# Reading a nanobody interface on a cold shock protein

The target is a CspA-family cold shock protein from Nocardia puris, possibly one domain of the full protein. Members of this family typically bind single-stranded nucleic acids.

Target sequence: MQAEHTLTPDTEERCGVVVWFNAETGWGIVEDGDLRAIVRRDGLDLTRLRRGTTLQTGQRIAFRVRLRGSDFEAHAVADPDRRQSE

The site lies mostly on beta strands, with hydrophobic side chains such as Trp20, Ile29, Ile38, Val65 and Phe72 alongside the charged Arg36 and Asp71. Loops contribute Leu7, Asp34 and Ser70.

The binder is a 118-residue nanobody, numbered sequentially along its chain rather than by an antibody scheme.

Starting sequence: QVQLVESGGGLVRPGGSLRLSCAASGSTSSISSMGWYRQAPGKQRELVARINSSGLAAYADSVKGRFTISRDNAKNAVYLQMNSLKPEDTAVYYCNAKELTPDMTEYWGQGTQVTVSS

Computed backbone of the complex, before any changes:
């Protein structure tokens, strides 16, 4: 294991775009301005995404960021016009 | 293809402060985040703090409130301001940079010694 502690920078929801997503491997890259983050299939909120279990280049998304190991990863990924339930 | 050079380590009394610097050079356009790890004798290397290109930062619980990571995008540099230092912070501190490419390449500096002692 590369890190003994989990760092969790749970941040406010942000809007960005999918840079790419490989449906075969189940991961890709998203960005918001200078921020780039990994996105994995388990970070998709399937109740809030119209396109199912994949993302397309240029797709606009809402997401939060966490540190998972040494990687900043997007999670709670949703269509931008859908809010998370309380 | 990326070289990291740390500086700013040294000997300081408990309660004191130090500022570590790390400059990245070479093919830096793919670097997505940079961070600081530390390793004390007989212990595993541990993540101290990490910051991405947008300025979002994360910290180990043991240093929250005492350490601040920051960055200068124009200089491709990252800094660790260490306040309220304790003997437990004694370690070699390593700069790390990570590319967000399919290879997920990491780069490491040579390390700089921080010693907190009476």
């Amino acid at each position: 294991m590369q890190a003994e502690h989990t760092l969790t920078p749970d941040t406010e929801e942000r809007c960005g775009v999918v840079v790419w997503f490989n449906a075969e491997t189940g991961w890709g890259i998203v960005e918001d301005g200078d921020l780039r983050a990994i996105v994995r299939r388990d970070g998709l909120d399937l109740t809030r995404l119209r396109r199912g279990t994949t993302l397309q280049t240029g797709q606009r998304i809402a997401f939060r960021v966490r540190l998972r190991g040494s990687d900043f990863e997007a999670h709670a990924v949703a269509d931008p016009d859908r809010r998370q339930s309380e | 293809q990326v070289q990291l050079v740390e500086s700013g380590g040294g000997l300081v009394r408990p309660g004191g402060s130090l500022r570590l610097s790390c400059a990245a050079s070479g093919s830096t356009s793919s670097i997505s985040s940079m961070g600081w790890y530390r390793q004390a004798p007989g212990k595993q290397r541990e993540l101290v703090a990490r910051i991405n290109s947008s300025g979002l930062a994360a910290y180990a619980d043991s240093v929250k409130g005492r350490f601040t990571i920051s960055r200068d995008n124009a200089k491709n540099a990252v800094y660790l301001q260490m306040n309220s230092l304790k003997p437990e912070d004694t370690a070699v501190y390593y700069c790390n940079a990570k590319e967000l490419t399919p290879d997920m390449t990491e780069y490491w500096g040579q390390g700089t010694q921080v010693t907190v002692s009476s």

All structures and binding outcomes here are computed, not measured. Each design is built from and compared with the best so far, called the reference.

## 1. L56Y

The binder's Leu56, in CDR2, rests against target Thr11, Val65 and Phe72. The predicted effect of L56Y on binding is unfavorable. The variant has no reliable pose, though a plausible reading is that tyrosine's rigid ring fits this patch poorly.

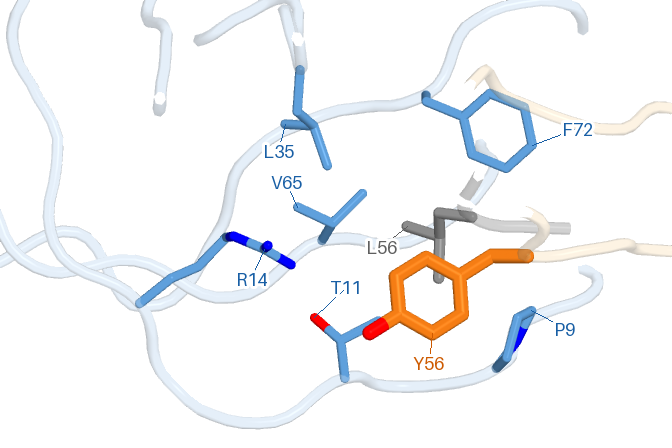
L56Y near target Thr11, Val65 and Phe72, with the old side chain gray, the new one orange and target residues blue. Dashes in these pictures mark polar contacts in a single prediction; the text follows the consensus of the predictions, so the two can differ.

## 2. E106Y

Binder Glu106, in CDR3, only grazes target Ser70. E106Y is predicted to make the nanobody a looser binder. The complex cannot be modelled with confidence, and so faint an original contact does not explain the loss.

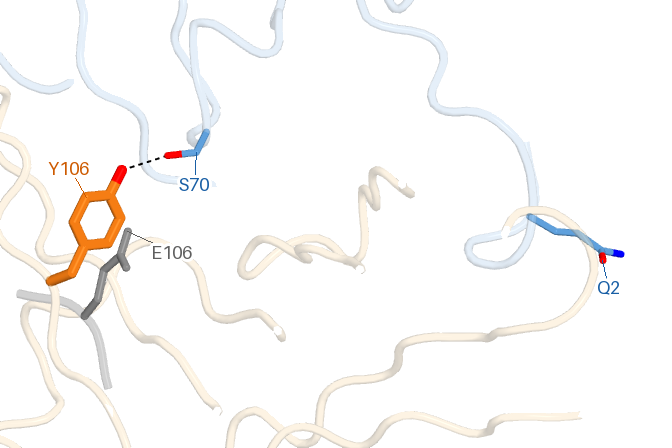
E106Y with target Gln2 and Ser70.

## 3. A58G

Binder Ala58, in CDR2, sits against target Leu7 and Leu67. The computed verdict on A58G is beneficial, and it becomes the reference.

Glycine hardly reaches either leucine, but the binder's framework Leu47 now meets target Ser70, and its Lys98 gains a hydrogen bond to the Ser70 backbone. Removing the methyl group may let the nanobody settle closer to that loop.

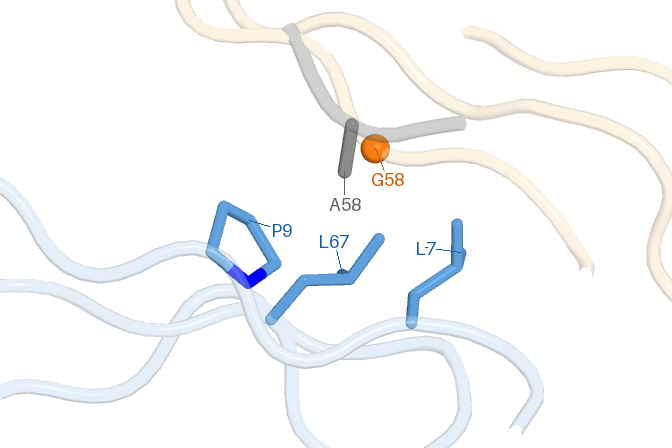
A58G with target Leu7, Pro9 and Leu67.

## 4. R50K+S54I+Y59N

In CDR2, Arg50 lies against target Leu67, Ser70 and Phe72 and hydrogen-bonds to the Ser70 backbone. Ser54 touches target Leu35, and Tyr59 skims Thr6 and Leu7. This design is expected to roughly match the reference, which stays.

Lys50 keeps the hydrogen bond and most of the packing, Ile54 still meets Leu35, and Asn59 remains peripheral. Binder Lys98 loses its hydrogen bonds to Ser70, suggesting that these are dispensable.

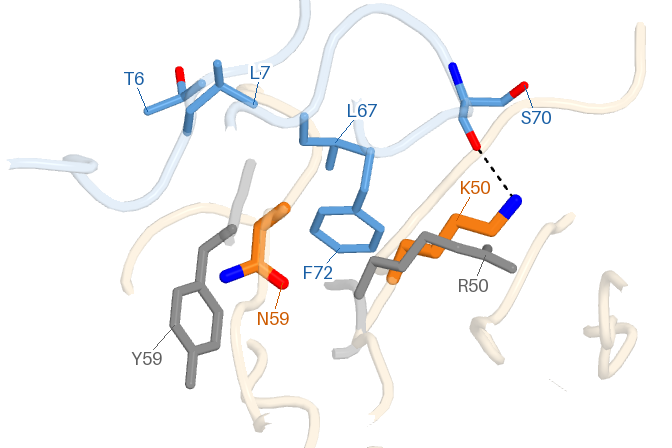
R50K and Y59N with target Thr6, Leu7, Leu67, Ser70 and Phe72.

## 5. P102R

Binder Pro102, in CDR3, leans on target Trp20. P102R is a predicted improvement and joins A58G in the reference.

Arginine also lies against Trp20, while binder Arg50 and Ser54 lose packing on Ser70 and Leu35, respectively. A positive guanidinium group can interact favorably with an aromatic face, so a cation–π interaction may explain the gain.

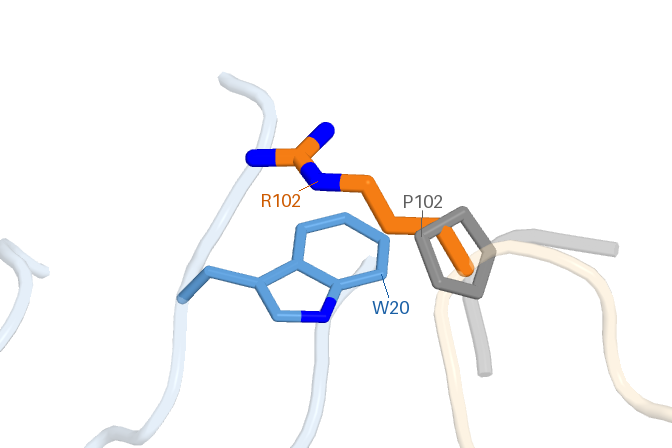
P102R with target Trp20.

## 6. S32T+R50S+G58D+L100D

In CDR1, Ser32 brushes target Arg36. Binder Arg50 holds Leu67, Phe72 and the Ser70 backbone, and Gly58 skims Leu67. In CDR3, Leu100 lies against target Arg36, Ala37 and Ile38, with a backbone hydrogen bond to Arg36. Predicted affinity falls sharply.

No dependable pose emerges. Placing two carboxylates beside hydrophobic residues could be costly, as could shortening Arg50, but no single change can be blamed.

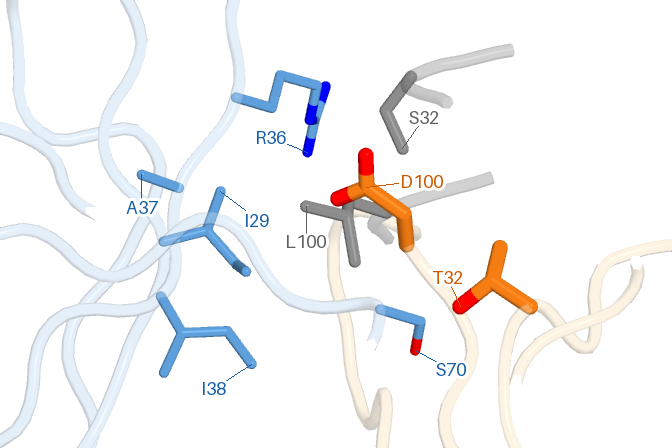
L100D and S32T with target Ile29, Arg36, Ala37, Ile38 and Ser70.

## 7. S33F

Binder Ser33, in CDR1, touches target Phe72. The predicted effect of S33F on binding is essentially nil, and the reference stands.

The ring reaches both Asp71 and Phe72, but the pose shifts and binder Lys98 loses its hydrogen bonds to Ser70. The added packing may merely offset the cost of rearranging.

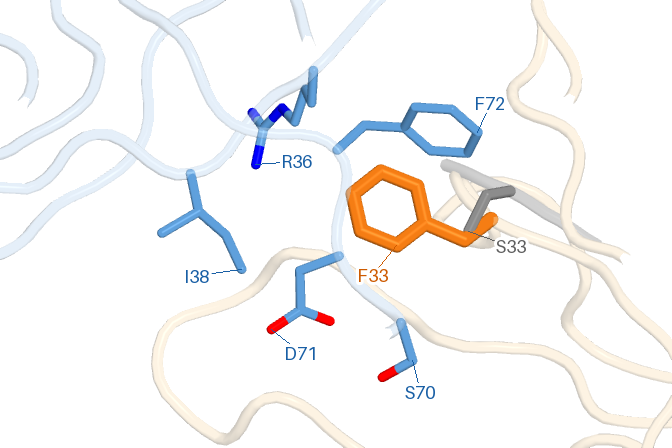
S33F with target Arg36, Ile38, Ser70, Asp71 and Phe72.

## 8. S32D+S53G+R102P+T105I

Binder Ser32 grazes target Arg36, and Ser53, in CDR2, touches Asp34 and hydrogen-bonds to its backbone. In CDR3, Arg102 rests on target Trp20, while Thr105 has no lasting contact. Together, the changes give a looser binder in the prediction.

Asp32 packs against Arg36, Gly53 lets go of Asp34, Pro102 still meets Trp20, and Ile105 stays clear. Undoing the gain of design 5 is a likely contributor, though it is not isolated here.

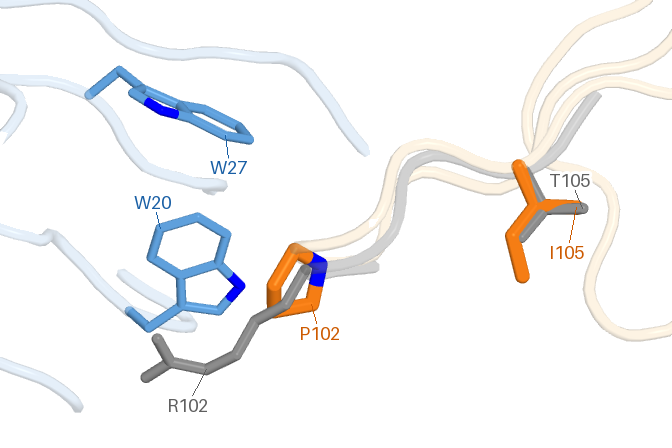
R102P and T105I with target Trp20 and Trp27.

## 9. L100I

Binder Leu100 covers target Arg36, Ala37 and Ile38, and its backbone bonds to Arg36. The computed verdict on L100I is inconsequential, so the reference keeps leucine.

Isoleucine preserves the hydrogen bond but packs against target Ile29 instead. One aliphatic side chain apparently substitutes for another of equal size.

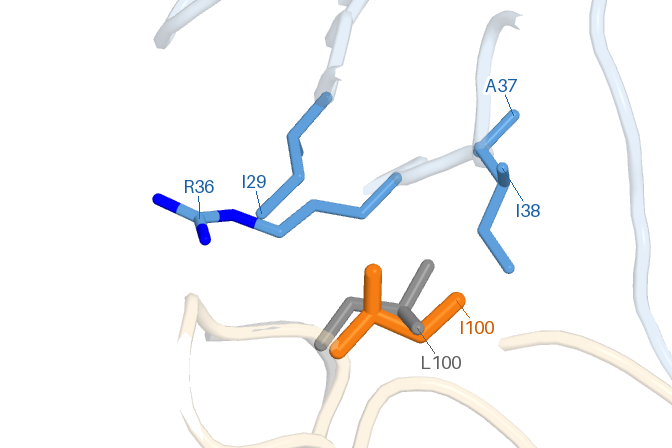
L100I with target Ile29, Arg36, Ala37 and Ile38.

## 10. L56V

Binder Leu56 spans target Thr11, Val65 and Phe72. Set against L56V, the reference is expected to remain the better binder.

Valine, one carbon shorter, reaches only Phe72. Taken with design 1, this suggests that the patch needs leucine's reach without the bulk of tyrosine.

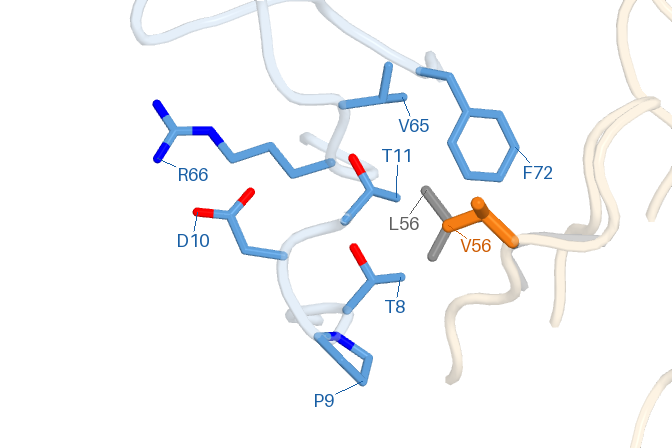
L56V with target Thr11, Val65, Arg66 and Phe72.

## 11. N52F+S54V+L56Y+R102W

In CDR2, Asn52 touches target Phe72, Ser54 skims Arg14 and Leu35, and Leu56 covers Thr11, Val65 and Phe72. Binder Arg102 rests on Trp20. The combination is a large predicted setback.

Its pose is too uncertain to interpret. L56Y is already unfavorable alone, and a second new ring near target Phe72 may add crowding, but the individual contributions are unknown.

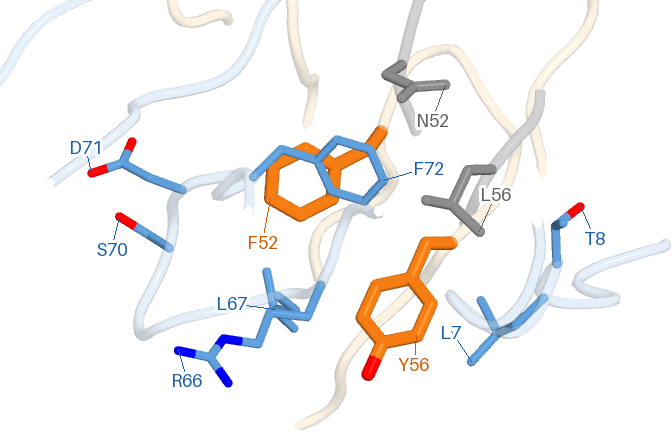
L56Y and N52F with target Leu67, Ser70, Asp71 and Phe72.

## 12. L100F

Binder Leu100 sits on target Arg36, Ala37 and Ile38. With L100F, predicted affinity drops steeply.

Phenylalanine keeps these contacts and the backbone hydrogen bond to Arg36, and adds Ile29, so the contacts do not explain the drop. Since isoleucine is tolerated, the broad ring may fit only with strain. Touching more residues need not mean fitting better.

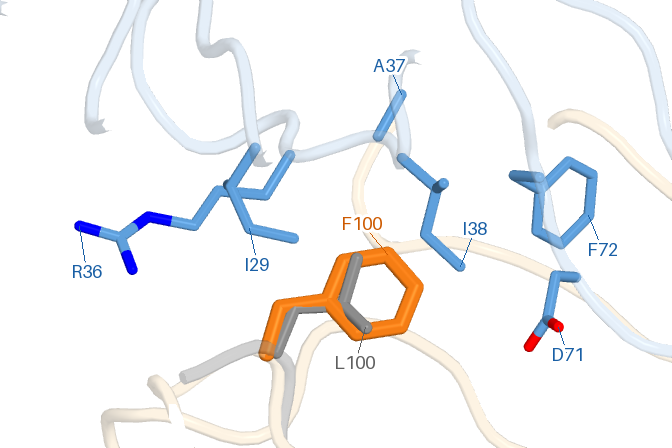
L100F with target Ile29, Arg36, Ala37 and Ile38.

## 13. S32G

Binder Ser32 makes only glancing contact with target Arg36. The modelled effect of S32G on binding is unfavorable.

Glycine has no persistent target contact. Binder Arg50 and Ser54 regain packing on Ser70 and Leu35, respectively, but Leu47 leaves Ser70 and Lys98 loses its bond to that residue's backbone. A small side chain at position 32 may help steady CDR1.

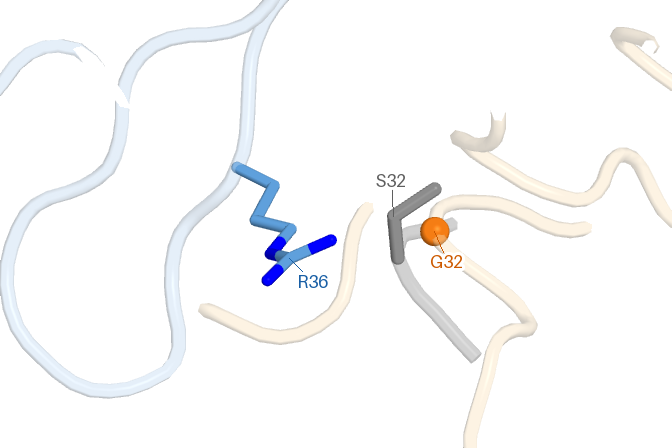
S32G with target Arg36.

## 14. S33G

Binder Ser33 lies against target Phe72. S33G is predicted to make binding neither tighter nor looser, and is not kept.

Glycine scarcely reaches Phe72, and binder Lys98 loses its bond to the Ser70 backbone. Gains elsewhere may compensate: binder Ser32 packs against Arg36, Arg50 meets Ser70, and the backbone of Thr101 hydrogen-bonds to Trp20.

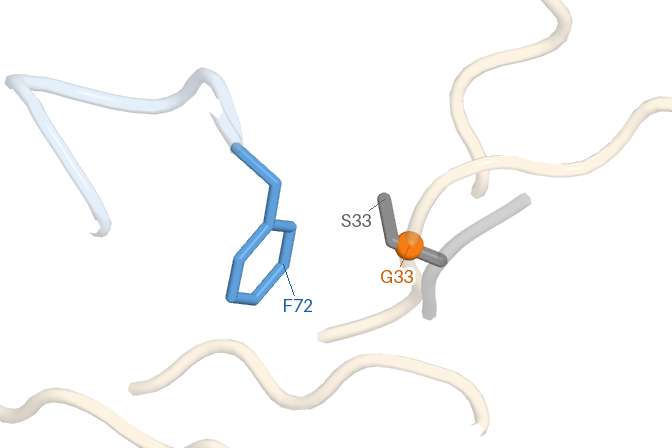
S33G with target Phe72.

## 15. S33F+S53G+L100I

Binder Ser33 touches target Phe72, Ser53 bonds to the Asp34 backbone, and Leu100 covers Arg36, Ala37 and Ile38. The computed verdict is beneficial, and all three changes enter the reference.

Phe33 meets Asp71 and Phe72, Gly53 only skims Asp34, and Ile100 packs against Ile29 and Arg36, keeping its backbone bond. Binder Asn52 and Ser54 gain packing on Leu35, while Leu56 leaves Thr11 and Lys98 loses its Ser70 hydrogen bonds.

S33F and L100I are each neutral alone, and S53G also appears in the weaker-scoring design 8. The changes may therefore cooperate, perhaps with glycine letting CDR2 adjust around the new ring.

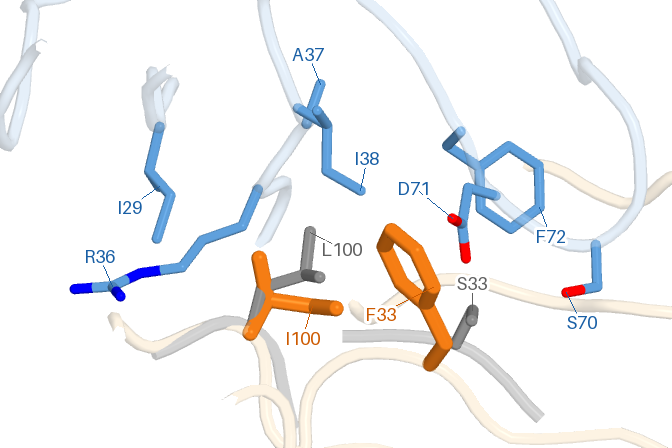
L100I and S33F with target Ile29, Arg36, Ile38, Asp71 and Phe72.

## 16. S30G+S32A+E99I+I100V

Binder Ser30 in CDR1 and Glu99 in CDR3 make no stable target contact. Ser32 brushes target Arg36, and Ile100 lies against Ile29 and Arg36. This design is expected to outperform the reference as a binder, and replaces it.

Ala32 packs against Arg36, and Val100 retains isoleucine's contacts, including the backbone bond. Gly30 and Ile99 stay off the target. Binder Ser54 gains a backbone-to-backbone hydrogen bond with Asp34, while Lys64 loses contact with Thr6. A snugger fit around Arg36 is plausible, but the credit belongs to the set.

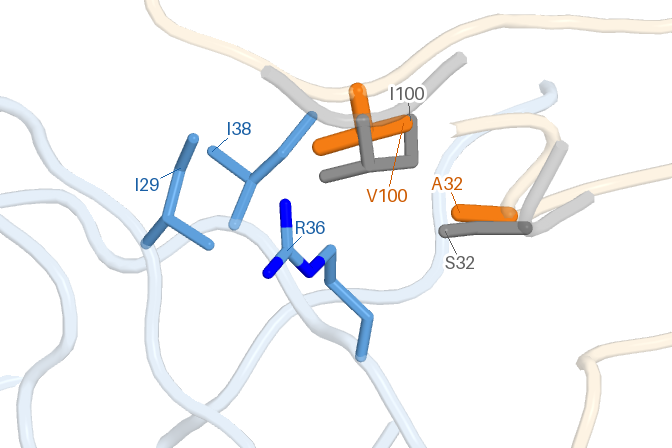
I100V and S32A with target Ile29, Arg36 and Ile38.

## 17. F33V+G58L+M104R

Binder Phe33 rests on target Asp71 and Phe72, and Gly58 skims Leu7, Thr8 and Leu67. Met104, in CDR3, lies against target Trp27 and Ile38. The combination is a major predicted setback.

No trustworthy pose is found. The design removes a ring, adds bulk where glycine is favored over alanine, and puts a charge on a hydrophobic patch. Any of these could contribute.

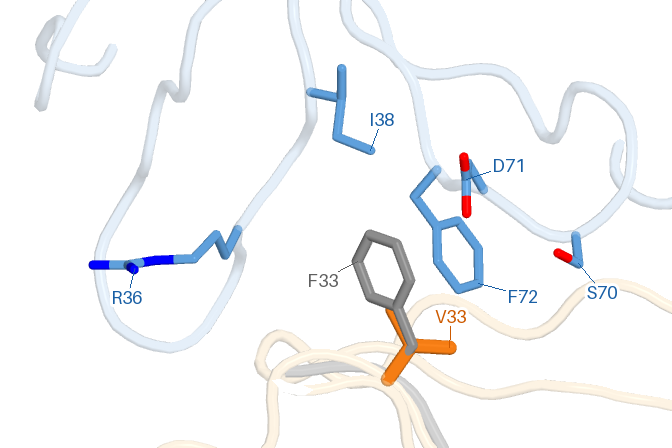
F33V, laid onto the earlier design's pose, with target Arg36, Ile38, Asp71 and Phe72.

## What this target wants from a binder

Design 16 is the best overall, with a confidently modelled interface and far better predicted binding than the start. It carries S30G+S32A+S33F+S53G+A58G+E99I+L100V+P102R.

Final sequence: QVQLVESGGGLVRPGGSLRLSCAASGSTSGIAFMGWYRQAPGKQRELVARINGSGLAGYADSVKGRFTISRDNAKNAVYLQMNSLKPEDTAVYYCNAKIVTRDMTEYWGQGTQVTVSS

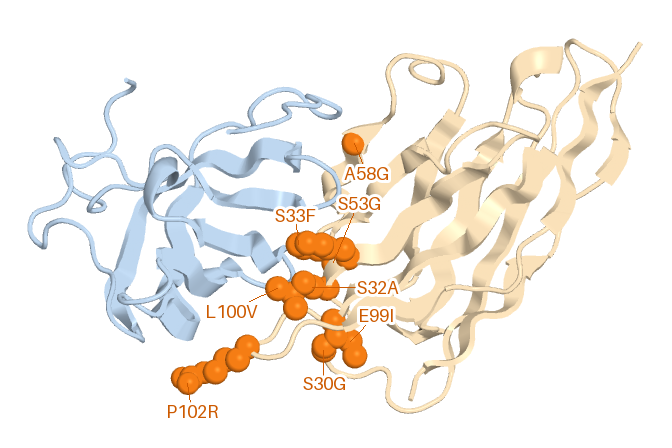
The final complex, with the target pale blue, the binder pale orange and side chains that differ from the start as orange spheres.

The predictions favor surrounding target Phe72 with binder Phe33, Arg50, Asn52 and Leu56. Leucine beats both valine and tyrosine at 56, whereas phenylalanine at 33 comes out ahead only alongside other changes. A long, basic side chain at 50 holds the Ser70 backbone, and glycine at 58 seems to allow a close approach.

In CDR3, they favor arginine at 102 against target Trp20 and a branched aliphatic residue at 100 beside Ile29, its backbone bonded to Arg36. The best design also keeps Met104 against Trp27 and Ile38 and a salt bridge from Lys98 to Asp71, though neither is tested alone. Nearby, binder Ala32 packs against Arg36, and the Ser54 backbone pairs with that of Asp34.

The predictions disfavor phenylalanine at 100, tyrosine at 56 or 106, valine at 56 and glycine at 32. Larger residues at 58 and charges at 100 or 104 are also suspect, though they appear only in combinations.